# Editing a nanobody against a bacterial HicB antitoxin

The target was a HicB family antitoxin from a bacterial type II toxin-antitoxin system, and the sequence used may represent a single domain of the protein.

Target sequence: MRYKYTAKYTKIPSGYMGQIIEWQEVITEGKSLRECRFLLEDALNEMILAYQQQGKTIPLNDEDIIETLSIEVA

The binder was a nanobody (VHH) of 113 residues, which started as: EVQLVESGGGVVQPGGSLRLSCVASRIRLSGLMMAWYRQTPGNQRDWLATISTSGFQIYADSVKGRFTVSRDNAKNTVYLQMNSLRPEDTALYYCRDMNPKYWGQGTLVTVSS

This is the structural model for those sequences.
């Protein structure tokens, strides 16, 4: 089964903080972006499995599209 | 055995403030992300705030600007400063470490006139 989620990464003094937008309590930190991404994906998988085992409702992506625009101004 | 003990709850009027404490034993909080949750009867626990090992803070939208999470690693304690309290903030408040996952018994906050 495949679920879609949006991850937000924030640079912090100790490295990076990662959070799942649709499931805000799913948060991790890592010393690098690569480590933070790996740990966030692992935490998300653990939370999905735990909720499935408990029969709880899993938060789902509402199919929003998020885009970053890069604009150069004079 | 690892224990997380919440305290500082009580009865307060709307607009008031409370400071909750979470003290840990047999585990050092300095290496852990810590979080605050609350729960009303018949509902799932709601996440409120998380503080990283370095002190970076993230809040749920419902409490942003009113609540402040902080840590004092020397006292092995995490705090939740709650300001501008509303009746809908009435709940049992819990702290937990994000990894591994321990829960305390909670501290009751009642906001009523």
């Amino acid at each position: 089964m495949r679920y879609k989620y949006t991850a937000k990464y924030t640079k912090i003094p100790s490295g990076y903080m990662g959070q799942i937008i649709e499931w805000q309590e799913v948060i991790t930190e890592g010393k690098s972006l690569r480590e933070c991404r790996f740990l966030l994906e692992d935490a998300l998988n653990e939370m999905i499995l735990a909720y499935q085992q408990q029969g709880k409702t899993i938060p789902l992506n509402d199919e929003d599209i998020i885009e970053t625009l890069s604009i150069e101004v004079a | 055995e690892v224990q997380l003990v919440e305290s500082g709850g009580g009865v307060v009027q709307p607009g008031g403030s409370l400071r909750l404490s979470c003290v840990a034993s047999r585990i050092r909080l300095s290496g852990l992300m810590m979080a605050w949750y609350r729960q009303t009867p018949g509902n799932q626990r709601d996440w409120l705030a998380t503080i990283s090992t370095s002190g970076f803070q993230i809040y749920a939208d419902s409490v942003k600007g009113r609540f402040t999470v902080s840590r004092d690693n020397a006292k092995n304690t995490v705090y939740l400063q709650m300001n501008s309290l509303r009746p809908e903030d009435t709940a049992l408040y819990y702290c937990r470490d994000m990894n591994p996952k321990y829960w305390g018994q909670g501290t009751l906050v009642t906001v009523s006139s």

The site on the target comprised strand residues T10, M17, Q19, I27, T28 and E29, loop residues I12, Q24, E25, K56 and T57, and helix residues E46 and Y51. Numbering runs sequentially along each chain and follows no antibody scheme.

All structures were computer models, and all effects on binding were predicted from them, not measured. Each design was compared with the parent sequence, meaning the best one up to that point. The first parent was the starting nanobody, which the model could not place on the target with confidence.

## L32R and F56Y

Per the model, L32R in CDR1 and F56Y in CDR2 together probably left recognition of the target unchanged. The edits added a positive charge and an aromatic hydroxyl, but neither parent nor variant had a reliable binding geometry in which to judge them. Neither edit was kept.

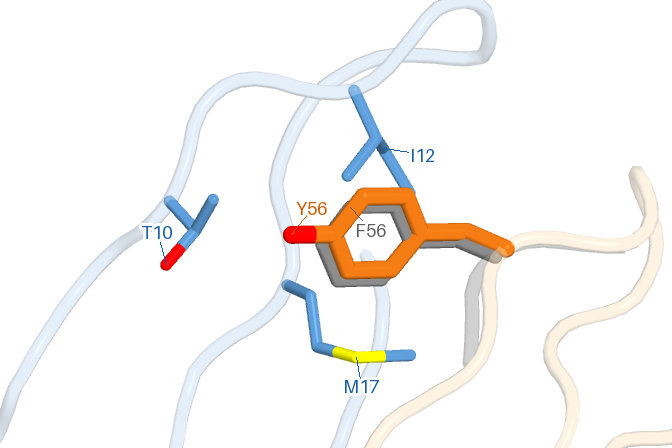
Binder edit F56Y, with the old side chain in gray, the new one in orange, and target T10, I12 and M17 in blue. Dashes in these pictures mark polar contacts in a single prediction; only those that persist from model to model count as bonds in the text.

## S52R and I58L

Carrying S52R and I58L in CDR2, the nanobody was predicted to be a weaker binder than the parent sequence. A small serine became a long, charged arginine, and an isoleucine became its isomer. With placement uncertain before and after, no contact explained the decline, and the pair was dropped.

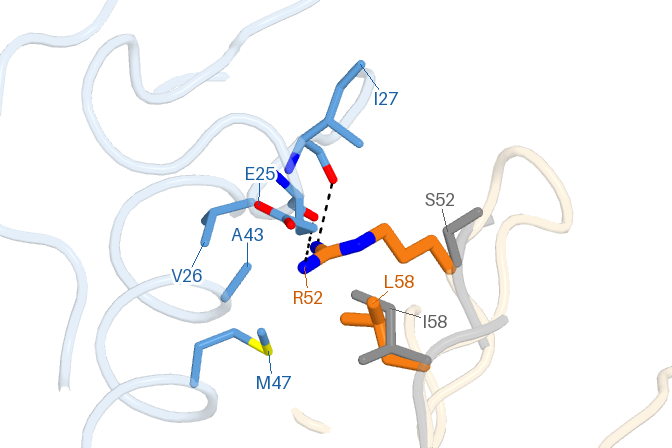
S52R and I58L near target E25, V26, I27, A43 and M47, with the old binder laid onto the new pose.

## T50Q

Of the two, the parent sequence and the T50Q variant, the better predicted binder was the parent. Glutamine replaced a short, branched CDR2 side chain with a longer, flexible amide. Neither design docked convincingly, so the structural cause was unknown. T50 stayed.

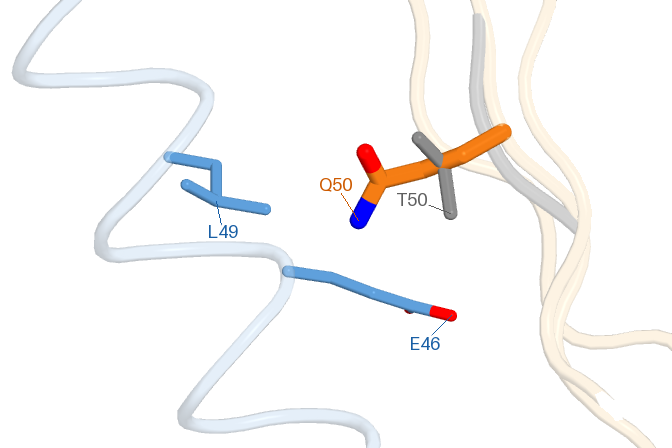
T50Q near target E46 and L49, with the old binder laid onto the new pose.

## M33H and I58Y

The binder with M33H in CDR1 and I58Y in CDR2 was predicted to underperform the parent sequence. Both edits exchanged a hydrophobic side chain for a more polar ring. The complex remained poorly defined, and their effects could not be separated. Both were discarded.

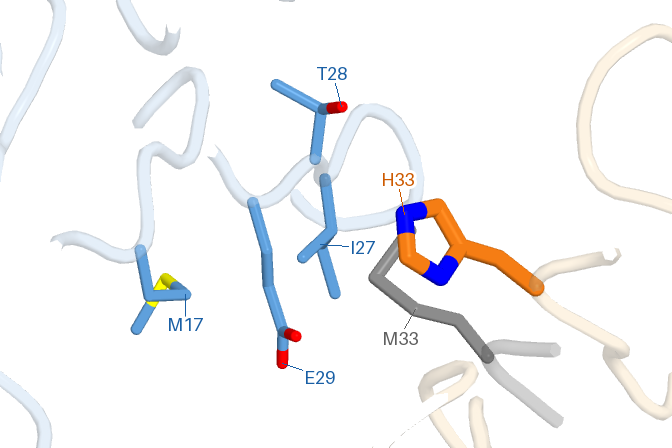
M33H beside target M17, I27, T28 and E29.

## M33Q and S52Y

The prediction for M33Q with S52Y was reduced affinity. CDR1 traded a thioether for an amide while CDR2 gained a bulky ring, but there were again no dependable contacts to interpret. The starting nanobody remained the parent sequence.

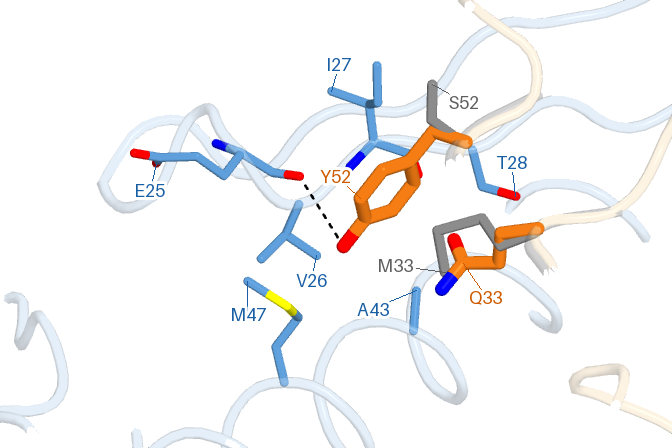
M33Q and S52Y near target E25, V26, I27, T28, A43 and M47, with the old binder laid onto the new pose.

## S52L

With S52L alone, predicted binding went up sharply. The nanobody now took a defined position, with its L52 resting against target E29. Although glutamate ends in a charge, the methylene groups leading to it offer a nonpolar surface. Leucine plausibly covered that surface in a way that short, polar serine could not. This design became the parent sequence.

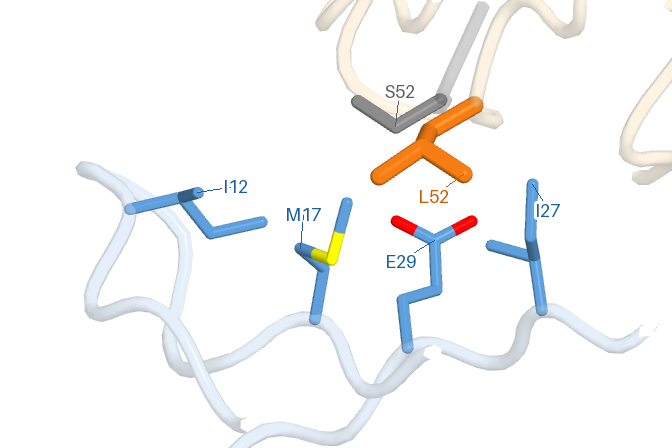
S52L beside target I12, M17, I27 and E29.

## T50I and L52F

Per the model, T50I with L52F probably impaired recognition of the target severely. In the parent sequence, binder T50 lay against target I27 and binder L52 against target E29, whereas the variant could no longer be placed reliably. Both replacements were hydrophobic but larger, so crowding was a possible cause, though neither could be blamed individually. The pair was rejected.

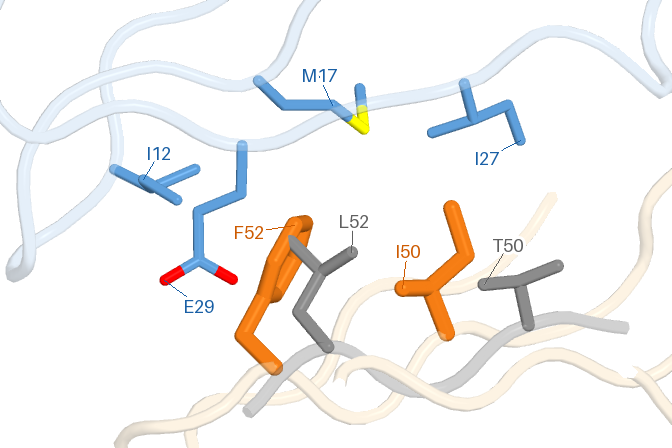
L52F and T50I beside target I12, M17, I27 and E29.

## L52A

Carrying L52A, the nanobody was expected to bind more weakly than the parent sequence. Where leucine had pressed against target E29, alanine only grazed E29 and I12. The binder also shifted, and its I58 lost contact with target I27. This suggested that leucine's bulk helped position other parts of CDR2, and L52 was retained.

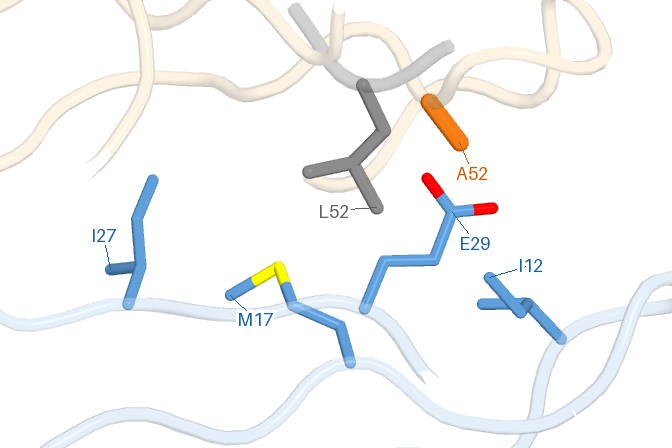
L52A beside target I12, M17, I27 and E29.

## G31D and P100D

Between the parent sequence and the variant with G31D in CDR1 and P100D in CDR3, the better predicted binder was the variant. Neither position touched the target consistently before or after, so contacts did not explain the gain. Replacing glycine and proline changes a backbone's freedom, and loop shape or the added negative charge may have mattered. The edits were carried forward together, their separate contributions unknown.

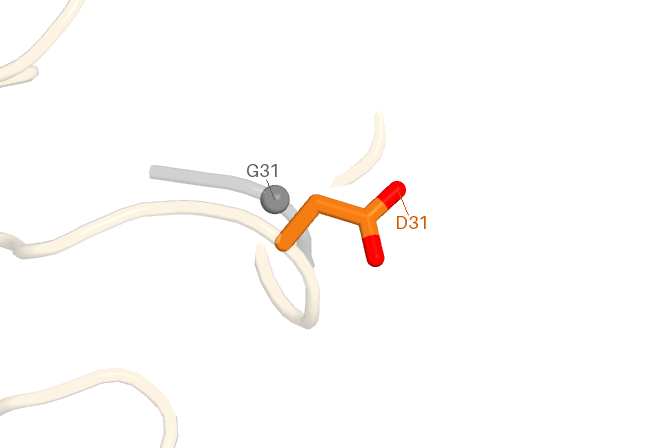
G31D on the binder, with no target residue close enough to be drawn.

## L32K and S54G

The binder with L32K in CDR1 and S54G in CDR2 was predicted to outbind the parent sequence. Position 32 made no lasting target contact as either leucine or lysine. Binder S54 had brushed target I12, S14 and E29, and glycine gave up even that.

No new contact at either position therefore accounted for the improvement. Glycine may have eased the CDR2 turn, or lysine may have suited an exposed spot, but neither was tested alone. Both joined the parent sequence.

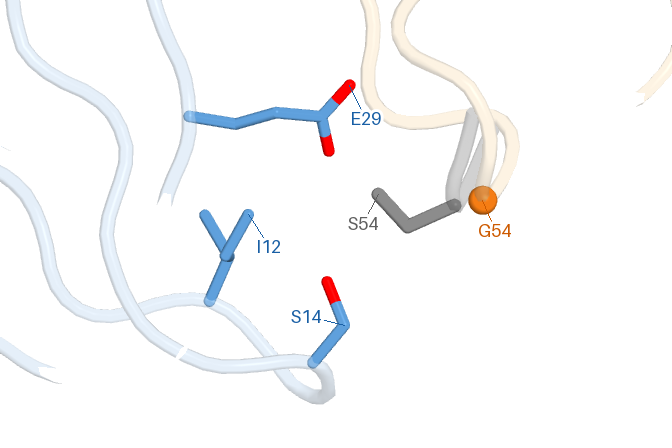
S54G beside target I12, S14 and E29.

## L52G

The model marked L52G as affinity-reducing. In the current parent sequence, binder L52 lay against both M17 and E29 of the target, while glycine kept only a faint contact with E29. Binder F56 picked up contacts with target I27 and E29, but these apparently did not make up for the missing leucine. The edit was dropped.

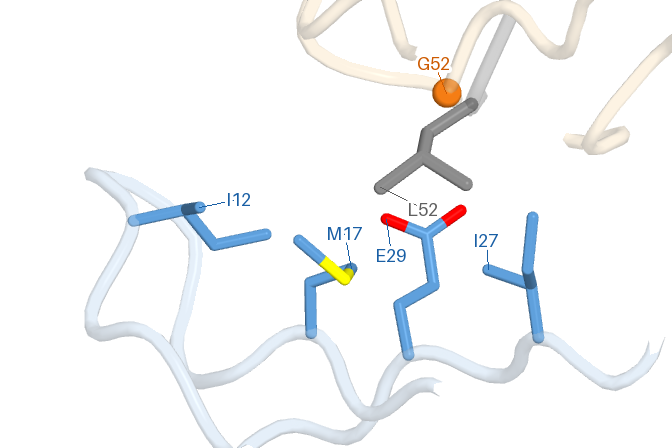
L52G beside target I12, M17, I27 and E29.

## M98F

With M98F in CDR3, computed binding went down. The methionine had only skimmed target E25, whereas phenylalanine settled against target M47. The contacts alone did not explain the loss, although a rigid ring may have been harder to accommodate than a flexible chain. Gaining a contact was thus no guarantee of a better design, and M98 stayed.

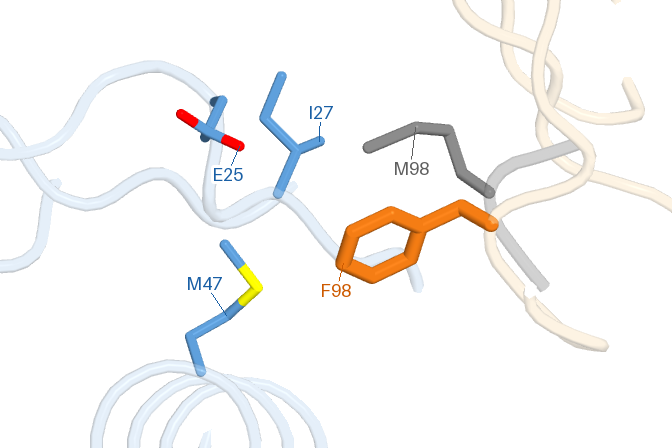
M98F beside target E25, I27 and M47.

## T50D and I58Y

Per the model, T50D with I58Y probably weakened recognition of the target by a wide margin. Binder T50 had leaned on target I27, and binder I58 on target M17 and I27, but the variant had no trustworthy placement. Aspartate would be costly to bury against this hydrophobic patch, and tyrosine might have been too large for it. Either or both could have been responsible, and neither was kept.

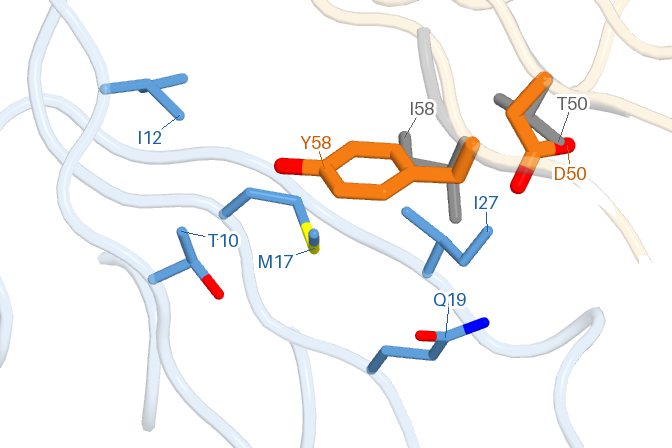
I58Y and T50D near target T10, I12, M17, Q19 and I27, with the variant laid onto the earlier design's pose.

## L52V

Carrying L52V, the nanobody was modelled as a weaker binder than the parent sequence. Valine preserved the contact with target E29 but lost the one with M17. It is a carbon shorter than leucine and branches closer to the backbone, which suggested that this position needed reach as well as hydrophobicity. Leucine remained.

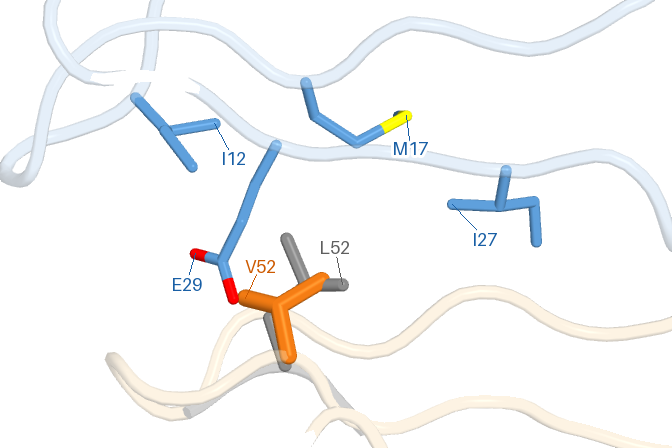
L52V beside target I12, M17, I27 and E29.

## I58L

Of the parent sequence and the I58L variant, neither was clearly the better predicted binder. Leucine sat against target M17 and I27 just as isoleucine had, so the patch appeared to accept either branching pattern. This hinted that arginine had caused the earlier decline with S52R and I58L, although that design had a different parent. I58 was left in place.

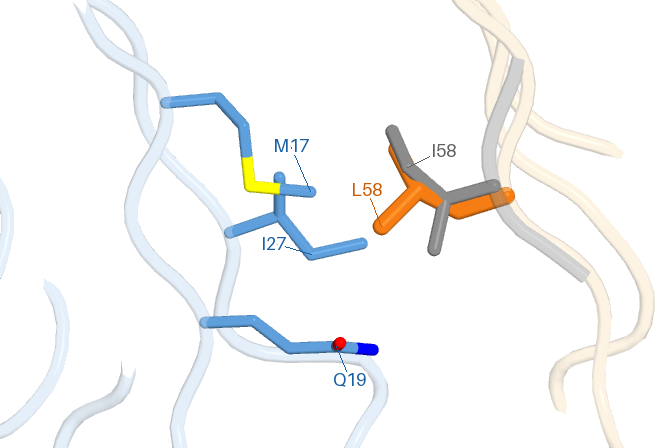
I58L beside target M17, Q19 and I27.

## L52M and T53R

The binder with L52M and T53R in CDR2 was predicted to fall far short of the parent sequence. Methionine met target I27 and E29, where leucine had met M17 and E29. Binder T53 had nestled against target E29, hydrogen bonding to it through both backbone and side chain. Arginine kept the packing and the backbone bond but replaced the side-chain bond with a salt bridge.

Pairing charges requires them to shed water and restrains a flexible side chain, so the bridge may have been a poor exchange. The lost M17 contact could also have contributed. Both edits were discarded.

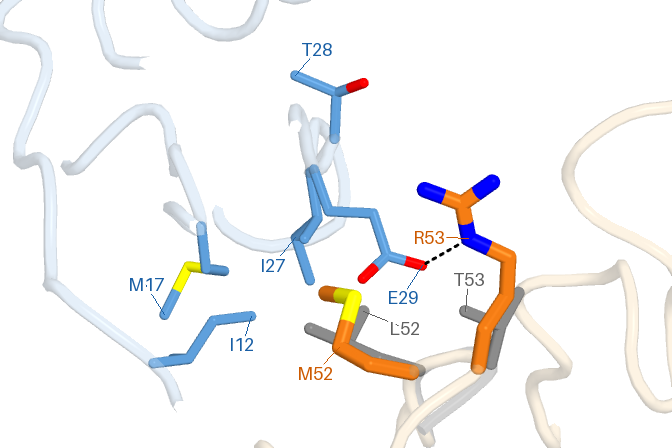
L52M and T53R beside target I12, M17, I27, T28 and E29.

## T53M

The computed effect of T53M was lower affinity. Methionine still lay against target E29 and kept the backbone hydrogen bond, but it had no hydroxyl to supply threonine's side-chain bond. Arginine had lost the same interaction, supporting the inference that a short hydrogen-bond donor suited this position. T53 was retained.

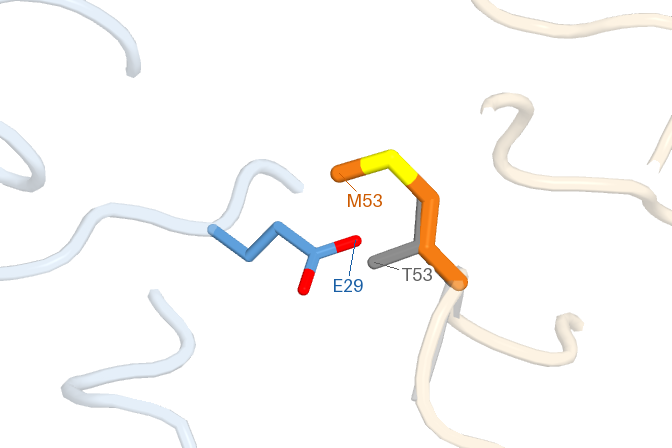
T53M beside target E29.

## The resulting nanobody and the target's preferences

The best design overall carried G31D, L32K, S52L, S54G and P100D: EVQLVESGGGVVQPGGSLRLSCVASRIRLSDKMMAWYRQTPGNQRDWLATILTGGFQIYADSVKGRFTVSRDNAKNTVYLQMNSLRPEDTALYYCRDMNDKYWGQGTLVTVSS

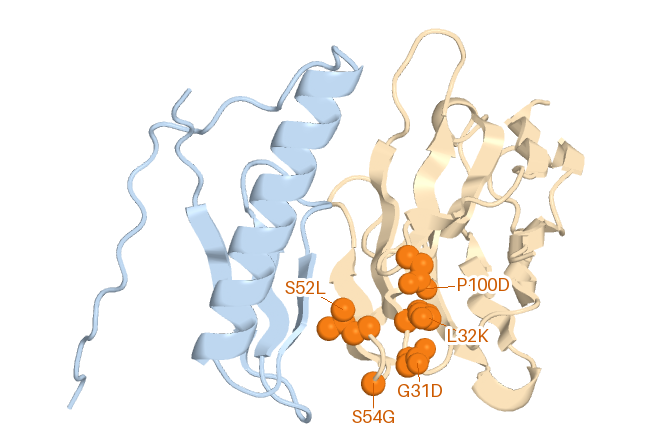
The whole final complex, with the target in pale blue, the binder in pale orange and the side chains that differ from the start as orange spheres.

This design was predicted to bind far better than the starting nanobody, with moderate confidence in its modelled interface. CDR2 supplied much of the contact: binder T50 met target I27, L52 met M17 and E29, T53 bonded to E29, F56 covered I12 and M17, and I58 covered M17 and I27. In CDR1, binder M33 lay across target I27, T28 and E29. The framework also took part, with Y37 touching and hydrogen bonding to target E25, and W47 resting on target Q24, E25 and I27, though neither was edited.

Above all, the predictions favored leucine at binder position 52, a medium-sized aliphatic side chain able to reach both M17 and E29 on the target. They also favored threonine's hydroxyl at 53, compact threonine at 50, and either isoleucine or leucine at 58. Support for methionine at 33 and an aromatic ring at 56 came mainly from their contacts, since both were changed only in paired edits. G31D with P100D, and L32K with S54G, helped as pairs without making steady target contacts.

The predictions argued against shortening position 52, removing the hydroxyl at 53 or placing phenylalanine at 98. Designs with aromatic or longer residues at 52, isoleucine or aspartate at 50, or tyrosine at 58 also fared poorly, though each carried a second edit. Overall, the models favored a close hydrophobic fit over target M17 and I27, with a short hydrogen-bonding side chain beside E29.